Engineer: The target is an LpdD-like chaperone-like domain-containing protein from Blautia: MERYREIERTLLGRKITARICFLDEGINVILTGGDKSHIGAVSGRVPGQDPADLELPGHREGVLAREWAGKLSKAWRTPVWVECGIHYENLDKEGISRVLETCGEMLEEILDKGQKEDWYQQQV

The starting design is a 65-residue minibinder: MTEEEFENLARQAYEFIVEHVDEEDMEEIIGLIWSMSNDYEDEEEAERFYKEVKRLYEEYKRRQQ

Computed backbone of the complex, before any changes:
Amino acid sequence: MERYREIERTLLGRKITARICFLDEGINVILTGGDKSHIGAVSGRVPGQDPADLELPGHREGVLAREWAGKLSKAWRTPVWVECGIHYENLDKEGISRVLETCGEMLEEILDKGQKEDWYQQQV
Amino acid sequence: MTEEEFENLARQAYEFIVEHVDEEDMEEIIGLIWSMSNDYEDEEEAERFYKEVKRLYEEYKRRQQ
Repeated sequence: MERYREIERTLLGRKITARICFLDEGINVILTGGDKSHIGAVSGRVPGQDPADLELPGHREGVLAREWAGKLSKAWRTPVWVECGIHYENLDKEGISRVLETCGEMLEEILDKGQKEDWYQQQV
Repeated sequence: MTEEEFENLARQAYEFIVEHVDEEDMEEIIGLIWSMSNDYEDEEEAERFYKEVKRLYEEYKRRQQ
């Protein structure tokens, strides 16, 4: 049975969205946003197995994908796959900080709400 | 991207890294910043960007000594 959650932030006039699919075994997350939605990196974390990471040529979103997959896999002790792509034109220091802070806040929201509201185990 | 835009982005990235990023994470964060700003760029330009940000960071470290 598949259950879907979505969280979103508006930042610099554009949206950053995390789309979360809870499976009977495993979690898939699509983290995208900014001026152009895309996927530049994918990370998988399976408890007890080696990490799996892929970045497309010219893309470096891997650090976000790895962080999300790692923390979510540890929190829920289940396989997690994260696809990530975020692009903003004309970032400056403040914009860079806000994008990264926002992604960190989104991950913490998922971890906090997901545990308190029992997102993975919810069967109603 | 113009040379002026490139240099400005490199300085912005450097300033962010000095303020927020541990040295061991610097390389990955430089790449992330580039990727977020330049989605379909030349790998040579990405490497040039990394080198420029790293150059600024190493200069900063020398001033701290």

How does it sit?

Analyst: Every structure and binding outcome here is computed, not measured. The binder's first helix lays Q12, E15, F16 and E19 along the target's D92 to L100 stretch. Its second sets L32, I33 and M36 against a hydrophobic patch, while S35 hydrogen-bonds to a target loop at R60 and E61. From the third, E43 forms a salt bridge with R60. Residues I mention from 57 upward are the target's; lower numbers are the binder's unless I say otherwise.

Engineer: F16 rests against target I96, S97 and L100, and G31 grazes R60. Are F16→Y and G31→N together enhancing, neutral or detrimental?

Analyst: Enhancing, by prediction, so both carry forward. Y16 keeps the same partners, while N31 lies against R60 and hydrogen-bonds to it. Giving that arginine a polar partner may help, but neither mutation is tested alone.

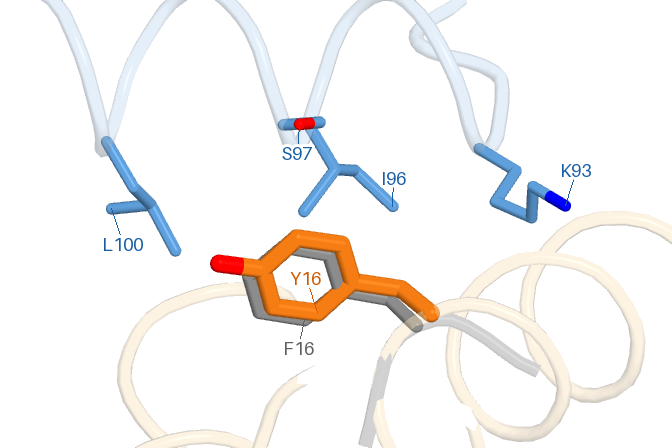
F16→Y beside target I96, S97 and L100, with the old side chain gray, the new one orange and target residues blue. Throughout, dashed lines are the polar contacts of just the one model drawn; the description keeps to bonds found in a majority of the models.

Engineer: Q12 touches target D92 and K93, bonding to the latter's backbone, and N31 bonds to R60. Should I expect Q12→R with N31→D to leave binding intact, or change it?

Analyst: Expect a change, much for the worse. No reliable pose emerges. Arginine might be repelled by K93, though that is only an inference.

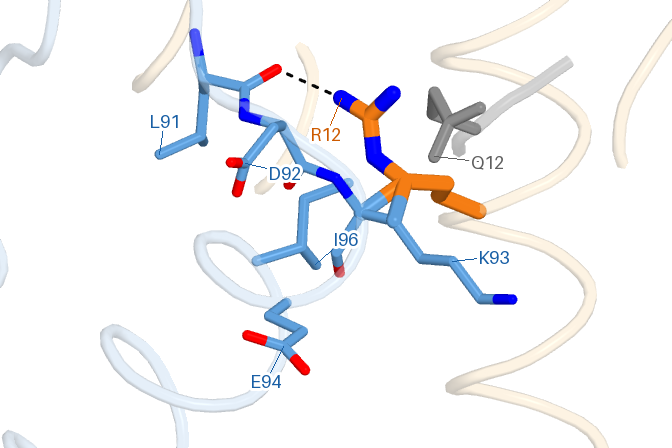
Q12→R near target D92, K93 and E94.

Engineer: Y16 meets target I96, S97 and L100; L32 meets E61, V63, L64 and L100. I'm worried Y16→H with L32→Y might wreck binding. Should I be?

Analyst: Yes, binding is predicted to worsen, and the binder's placement becomes uncertain. Histidine offers less hydrophobic surface, and tyrosine may crowd leucine's site.

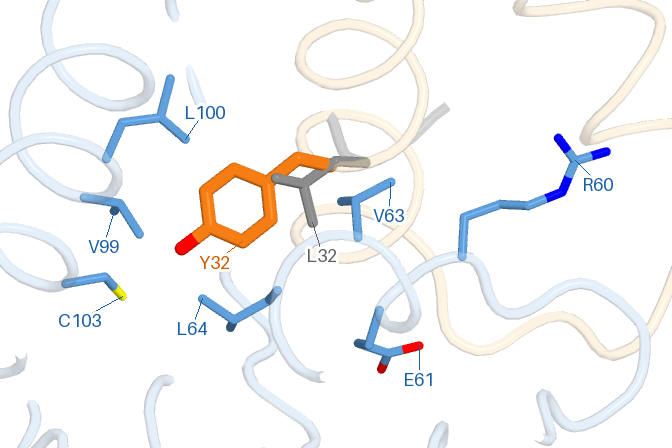
L32→Y among target E61, V63, L64 and L100.

Engineer: S35 hydrogen-bonds to target E61 and the backbone of R60. How would you classify S35→L?

Analyst: Strongly detrimental to predicted affinity, with no dependable pose. Leucine lacks serine's hydroxyl and is probably too bulky so close to the target loop.

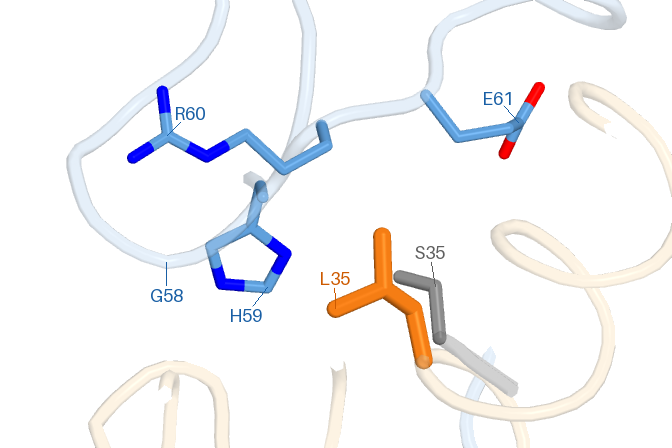
S35→L beside target H59, R60 and E61.

Engineer: In the binder's loop, D39 pairs with target K36 and Y40 leans on G58 and H59; just beyond, E43 pairs with R60. Would D39→S, Y40→P and E43→D change binding?

Analyst: For the better, the prediction says, and all three stay. S39 gives up the salt bridge and skims H87 and E89, while P40 keeps tyrosine's partners. D43 retains the R60 bridge and bonds to the G58 backbone. Nearby, S37 reaches L91, and a backbone bond to H87 passes from M36 to N38. Proline may steady the loop while the shorter acid fits more snugly, but the credit can't be divided.

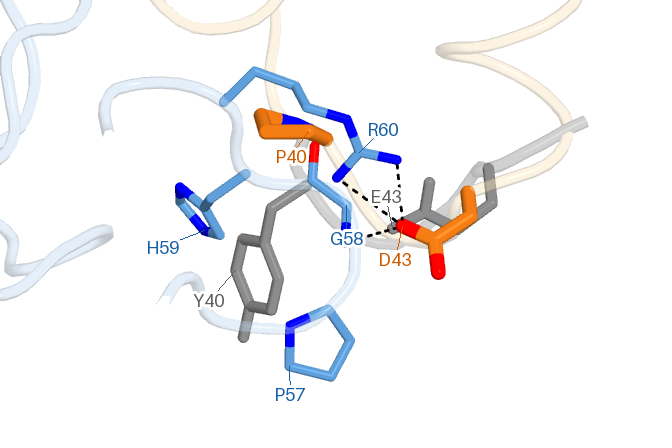
Y40→P and E43→D along target G58, H59 and R60.

Engineer: S35 bonds to target R60 and E61, S37 touches L91, and P40 meets G58 and H59. Should I worry about S35→N, S37→T and P40→S?

Analyst: Yes, predicted binding falls sharply. N35 and T37 preserve the old contacts, but S40 only brushes G58. M36 loses L91, and D43 loses its G58 bond. A looser loop or crowding by the larger side chains could be responsible.

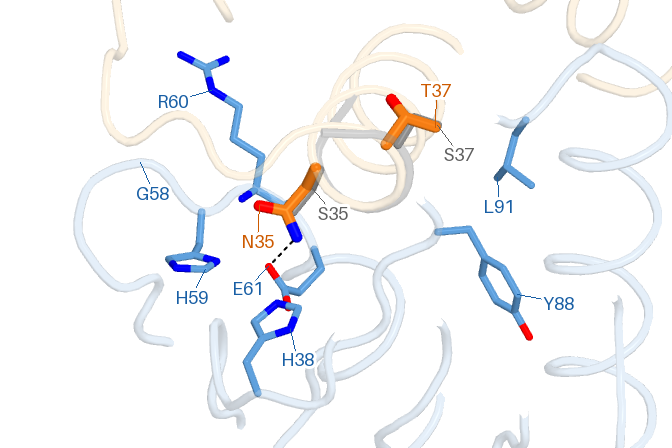
S35→N and S37→T near target R60, E61, Y88 and L91.

Engineer: W34, in the second helix, hardly reaches target G58. Is W34→S enhancing, neutral or detrimental?

Analyst: Highly detrimental in the prediction, leaving no trustworthy pose. That faint contact doesn't explain it; the large ring may support the binder's own fold.

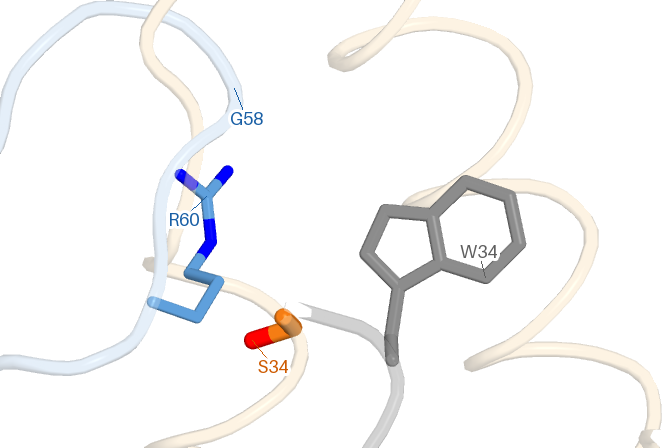
W34→S overlaid on the earlier design's pose, near target G58 and R60.

Engineer: Loop residue E41 just brushes target P57 and G58. Does E41→P leave binding intact?

Analyst: It improves predicted binding and joins the best design so far. P41 settles against G58 and H59 as P40 lets go of G58. L32 picks up L64, and M36 picks up I86 and a backbone bond to H87. Proline's restricted backbone plausibly holds the loop in a shape that suits the target.

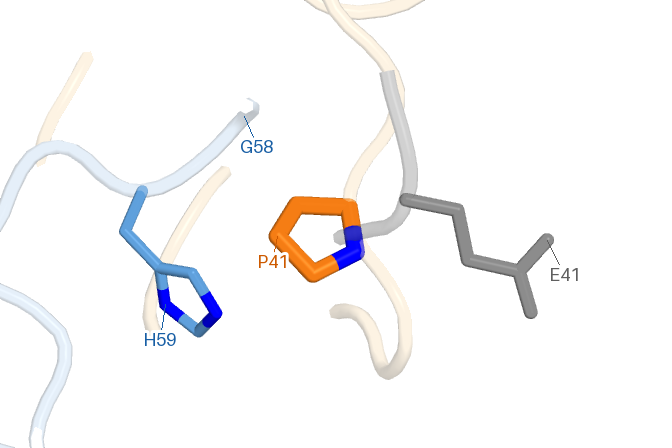
E41→P beside target G58 and H59.

Engineer: Q12 still bonds to the target's K93 backbone, and I33 touches I96. Are Q12→N and I33→V cause for concern?

Analyst: Yes, binding is expected to weaken. N12 touches D92 and bonds to the L91 backbone instead. V33 still reaches I96, but M36 loses I86 and its H87 bond. The smaller valine may fill the hydrophobic patch less well, though its effect isn't isolated.

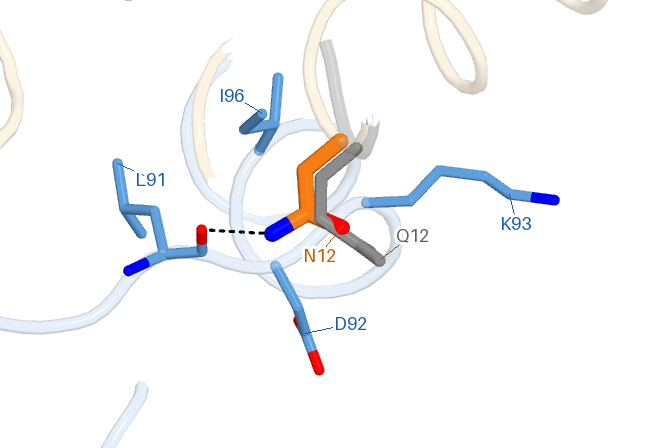
Q12→N near target L91, D92 and K93.

Engineer: Y14, in the first helix, has no consistent target contact. How do you classify Y14→K?

Analyst: As very detrimental to computed binding, with the pose unresolved. Interface contacts offer no explanation. Replacing an aromatic ring with a charge might disturb packing between the binder's helices.

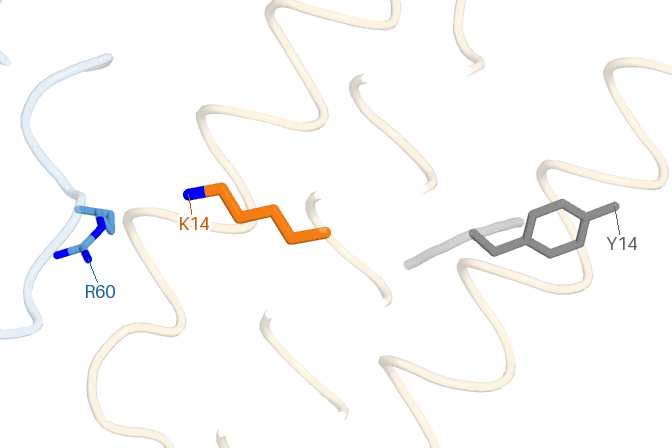
Y14→K overlaid on the earlier design's pose, with target R60.

Engineer: M36 nestles among target I86, L91, V99 and L100, its backbone bonding to H87 and Y88. I29 grazes L100, and Q12 meets D92 and K93. Would Q12→N, I29→R and M36→L alter binding?

Analyst: For the worse, as modelled. N12 again bonds to L91, and R29 finds no lasting partner. L36 keeps much of the patch and the Y88 bond but loses L91 and H87. Branched leucine may fit less well than flexible methionine, or arginine may sit poorly beside a hydrophobic surface.

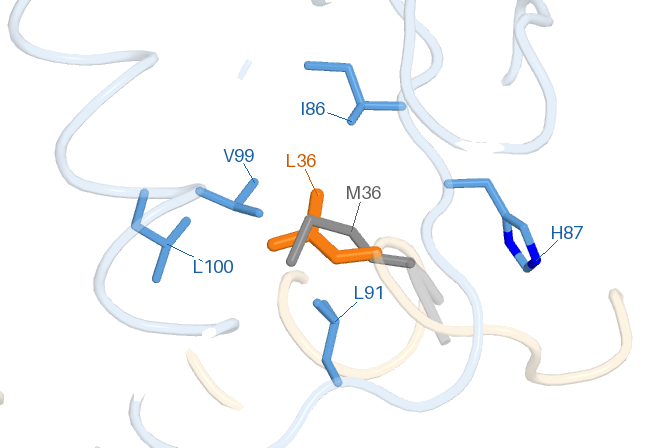
M36→L among target I86, L91, V99 and L100.

Engineer: A46, in the third helix, makes no regular contact with the target. Could A46→V wreck binding?

Analyst: No, predicted binding stays about the same, and alanine is retained. V46 reaches G58 and R60, while S39 loses a hydrogen bond to target K36. The gain and loss may cancel.

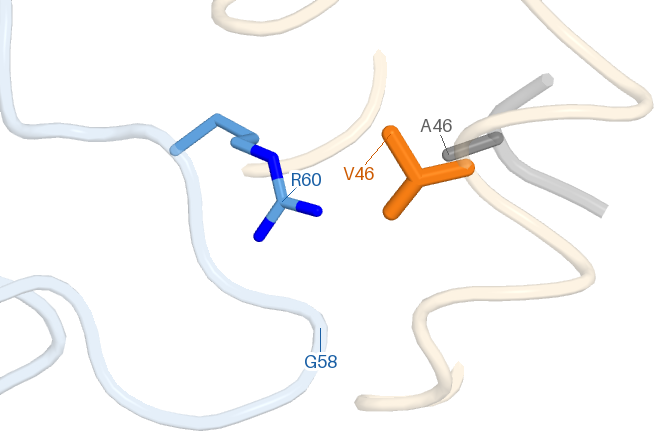
A46→V beside target G58 and R60.

Engineer: Q12 bonds to the target's K93 backbone, and L32 sits among E61, V63, L64 and L100. Enhancing, neutral or detrimental for Q12→V with L32→F?

Analyst: Severely detrimental, by prediction. V12 touches K93 without the hydrogen bond. F32 adds R60 and I86, but the binder shifts, taking Y16 off I96 and S97, and E15 off K93. The larger ring may lever the first helix out of place, although valine could contribute too.

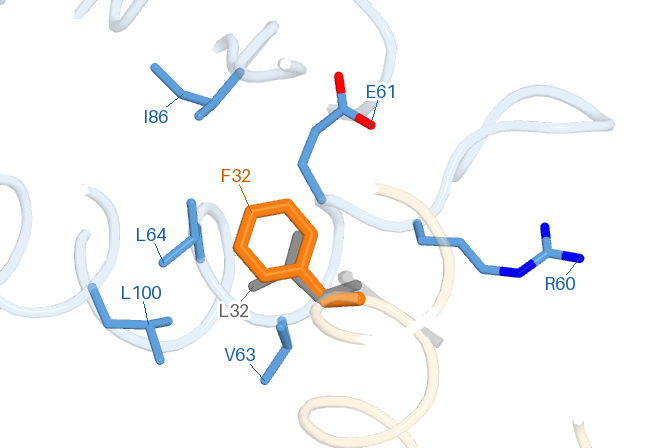
L32→F among target V63, L64, I86 and L100.

Engineer: N31 lies against target R60, I33 against I96, and P41 against G58 and H59. Should binding hold with N31→Q, I33→Y and P41→N?

Analyst: No, it is predicted to become much weaker, without a convincing pose. Tyrosine may be too large beside I96, and removing proline may relax the loop.

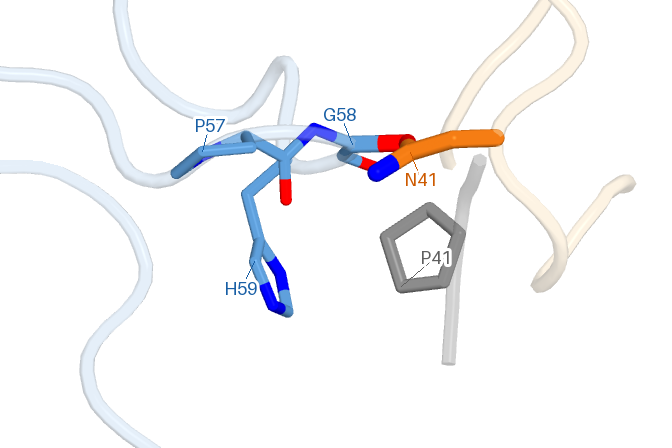
P41→N near target P57, G58 and H59.

Engineer: L32 and M36 cover the patch around target L100, while loop residue N38 skims H87. Should L32→Y, M36→S and N38→Y worry me?

Analyst: Yes, computed binding drops steeply, and no placement is reliable. Serine probably leaves methionine's hydrophobic site unfilled, while either tyrosine could add unwelcome bulk.

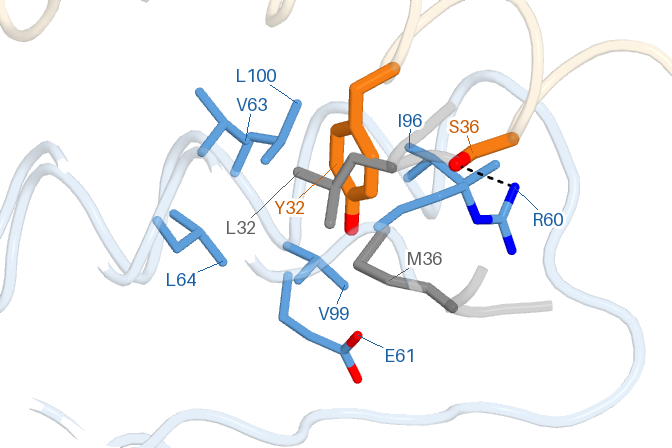
L32→Y and M36→S near target V63, L64, V99 and L100.

Engineer: L9 and I29 lightly touch target L91 and L100, respectively, and E15 rests on K93. How would you class L9→I, E15→P and I29→R?

Analyst: Strongly detrimental to modelled affinity, with no clear pose. Proline is a suspect because, within a helix, it removes a backbone hydrogen bond. The charge at 29 may also hurt.

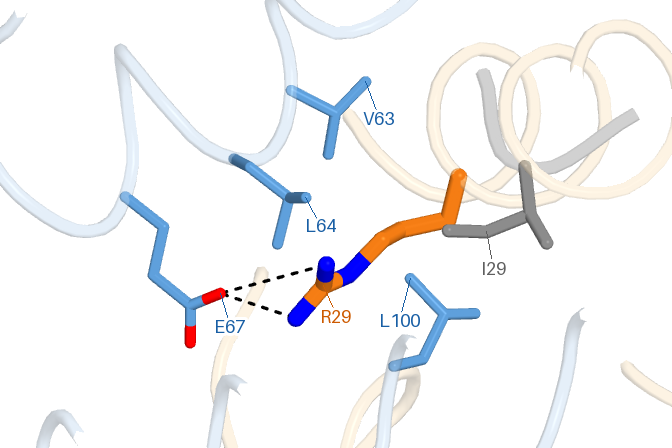
I29→R near target V63, L64, E67 and L100.

Engineer: Y16 covers target I96, S97 and L100, and D43 holds G58 and R60. Do Y16→L and D43→P preserve binding or change it?

Analyst: They make predicted binding far worse. The new contacts are uncertain, but proline cannot form the salt bridge, and leucine may cover the target helix less well than a ring.

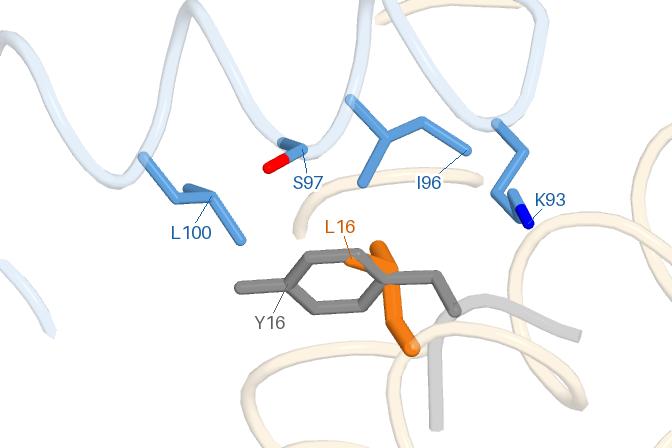
Y16→L overlaid on the earlier design's pose, beside target I96, S97 and L100.

Engineer: Q12 meets target D92 and K93, while loop residue D42 has no stable target partner. Should I fear Q12→N with D42→T?

Analyst: Yes, a large loss of binding is predicted. N12 bonds to the L91 backbone, and T42 scarcely reaches G58. L32 loses E61, and M36 loses I86 and H87. Aspartate may help start the third helix, but the contacts don't explain so large a drop.

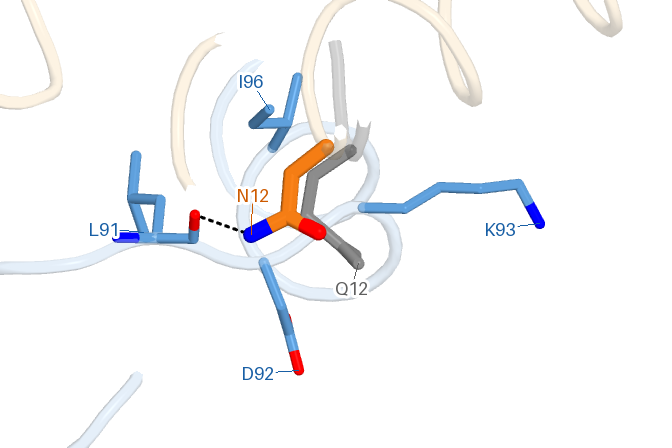
Q12→N beside target L91, D92, K93 and I96.

Engineer: Q12 has those same partners, and N38 grazes target H87. Is Q12→N with N38→S enhancing, neutral or detrimental?

Analyst: Enhancing, by prediction, and both are kept. N12 touches D92 and bonds to the L91 backbone. The S38 backbone bonds to H87, S37 gains a bond to the Y88 backbone, and W34 meets R60, though L32 loses L64 and M36 loses I86 and H87. Since the other Q12→N mutants fare worse, serine may be the useful change, letting the loop sit closer. Neither mutation is isolated, however.

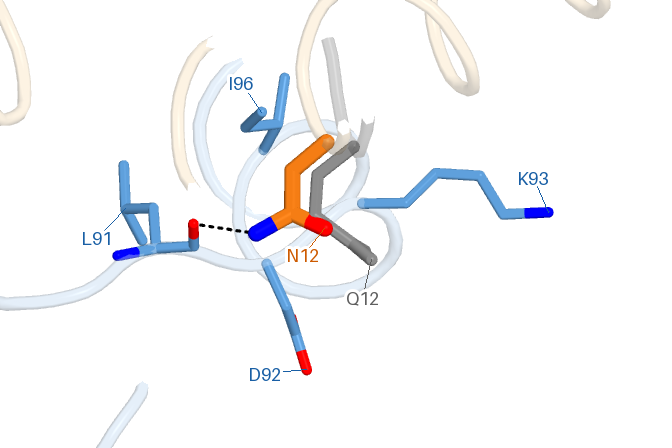
Q12→N with target L91, D92 and K93.

Engineer: Which design comes out best overall?

Analyst: That mutant, with predicted binding far better than the start and a confidently modelled interface. It carries Q12→N, F16→Y, G31→N, N38→S, D39→S, Y40→P, E41→P and E43→D.

Its sequence is: MTEEEFENLARNAYEYIVEHVDEEDMEEIINLIWSMSSSPPDDEEAERFYKEVKRLYEEYKRRQQ

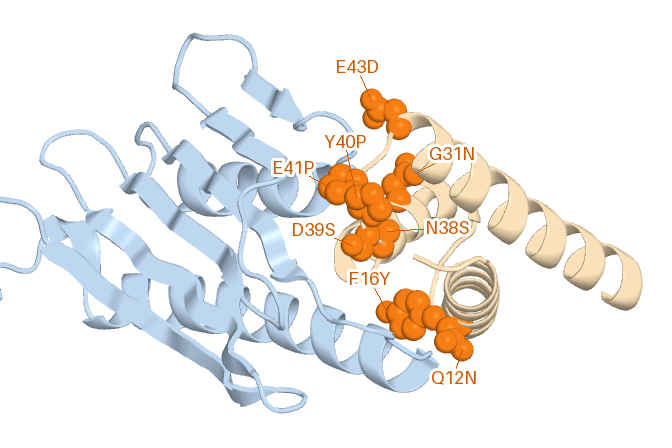
The final complex, with the target pale blue, the binder pale orange and side chains that differ from the start as orange spheres.

Engineer: So what does this target want from a binder?

Analyst: The predictions favor a hydrophobic center of moderate size: binder L32, I33 and M36 against target V63, L91, I96, V99 and L100, with aromatic Y16 alongside. Around it they favor small polar residues, with S35 bonding to R60 and E61, and N12, S37 and S38 bonding along H87 to L91. Acidic E19, E28 and D43 pair with target K93, R66 and R60, respectively, though the first two are never varied. Proline at 41, against G58 and H59, is the only gain traced to a single mutation.

They argue against leucine at 35 and for keeping Y14 and W34, which seem to matter beyond their target contacts. Less certainly, since these come in combinations, they disfavor aromatic rings at 32 or 33, arginine at 12 or 29, replacing M36 or D42, and proline at helical positions 15 or 43.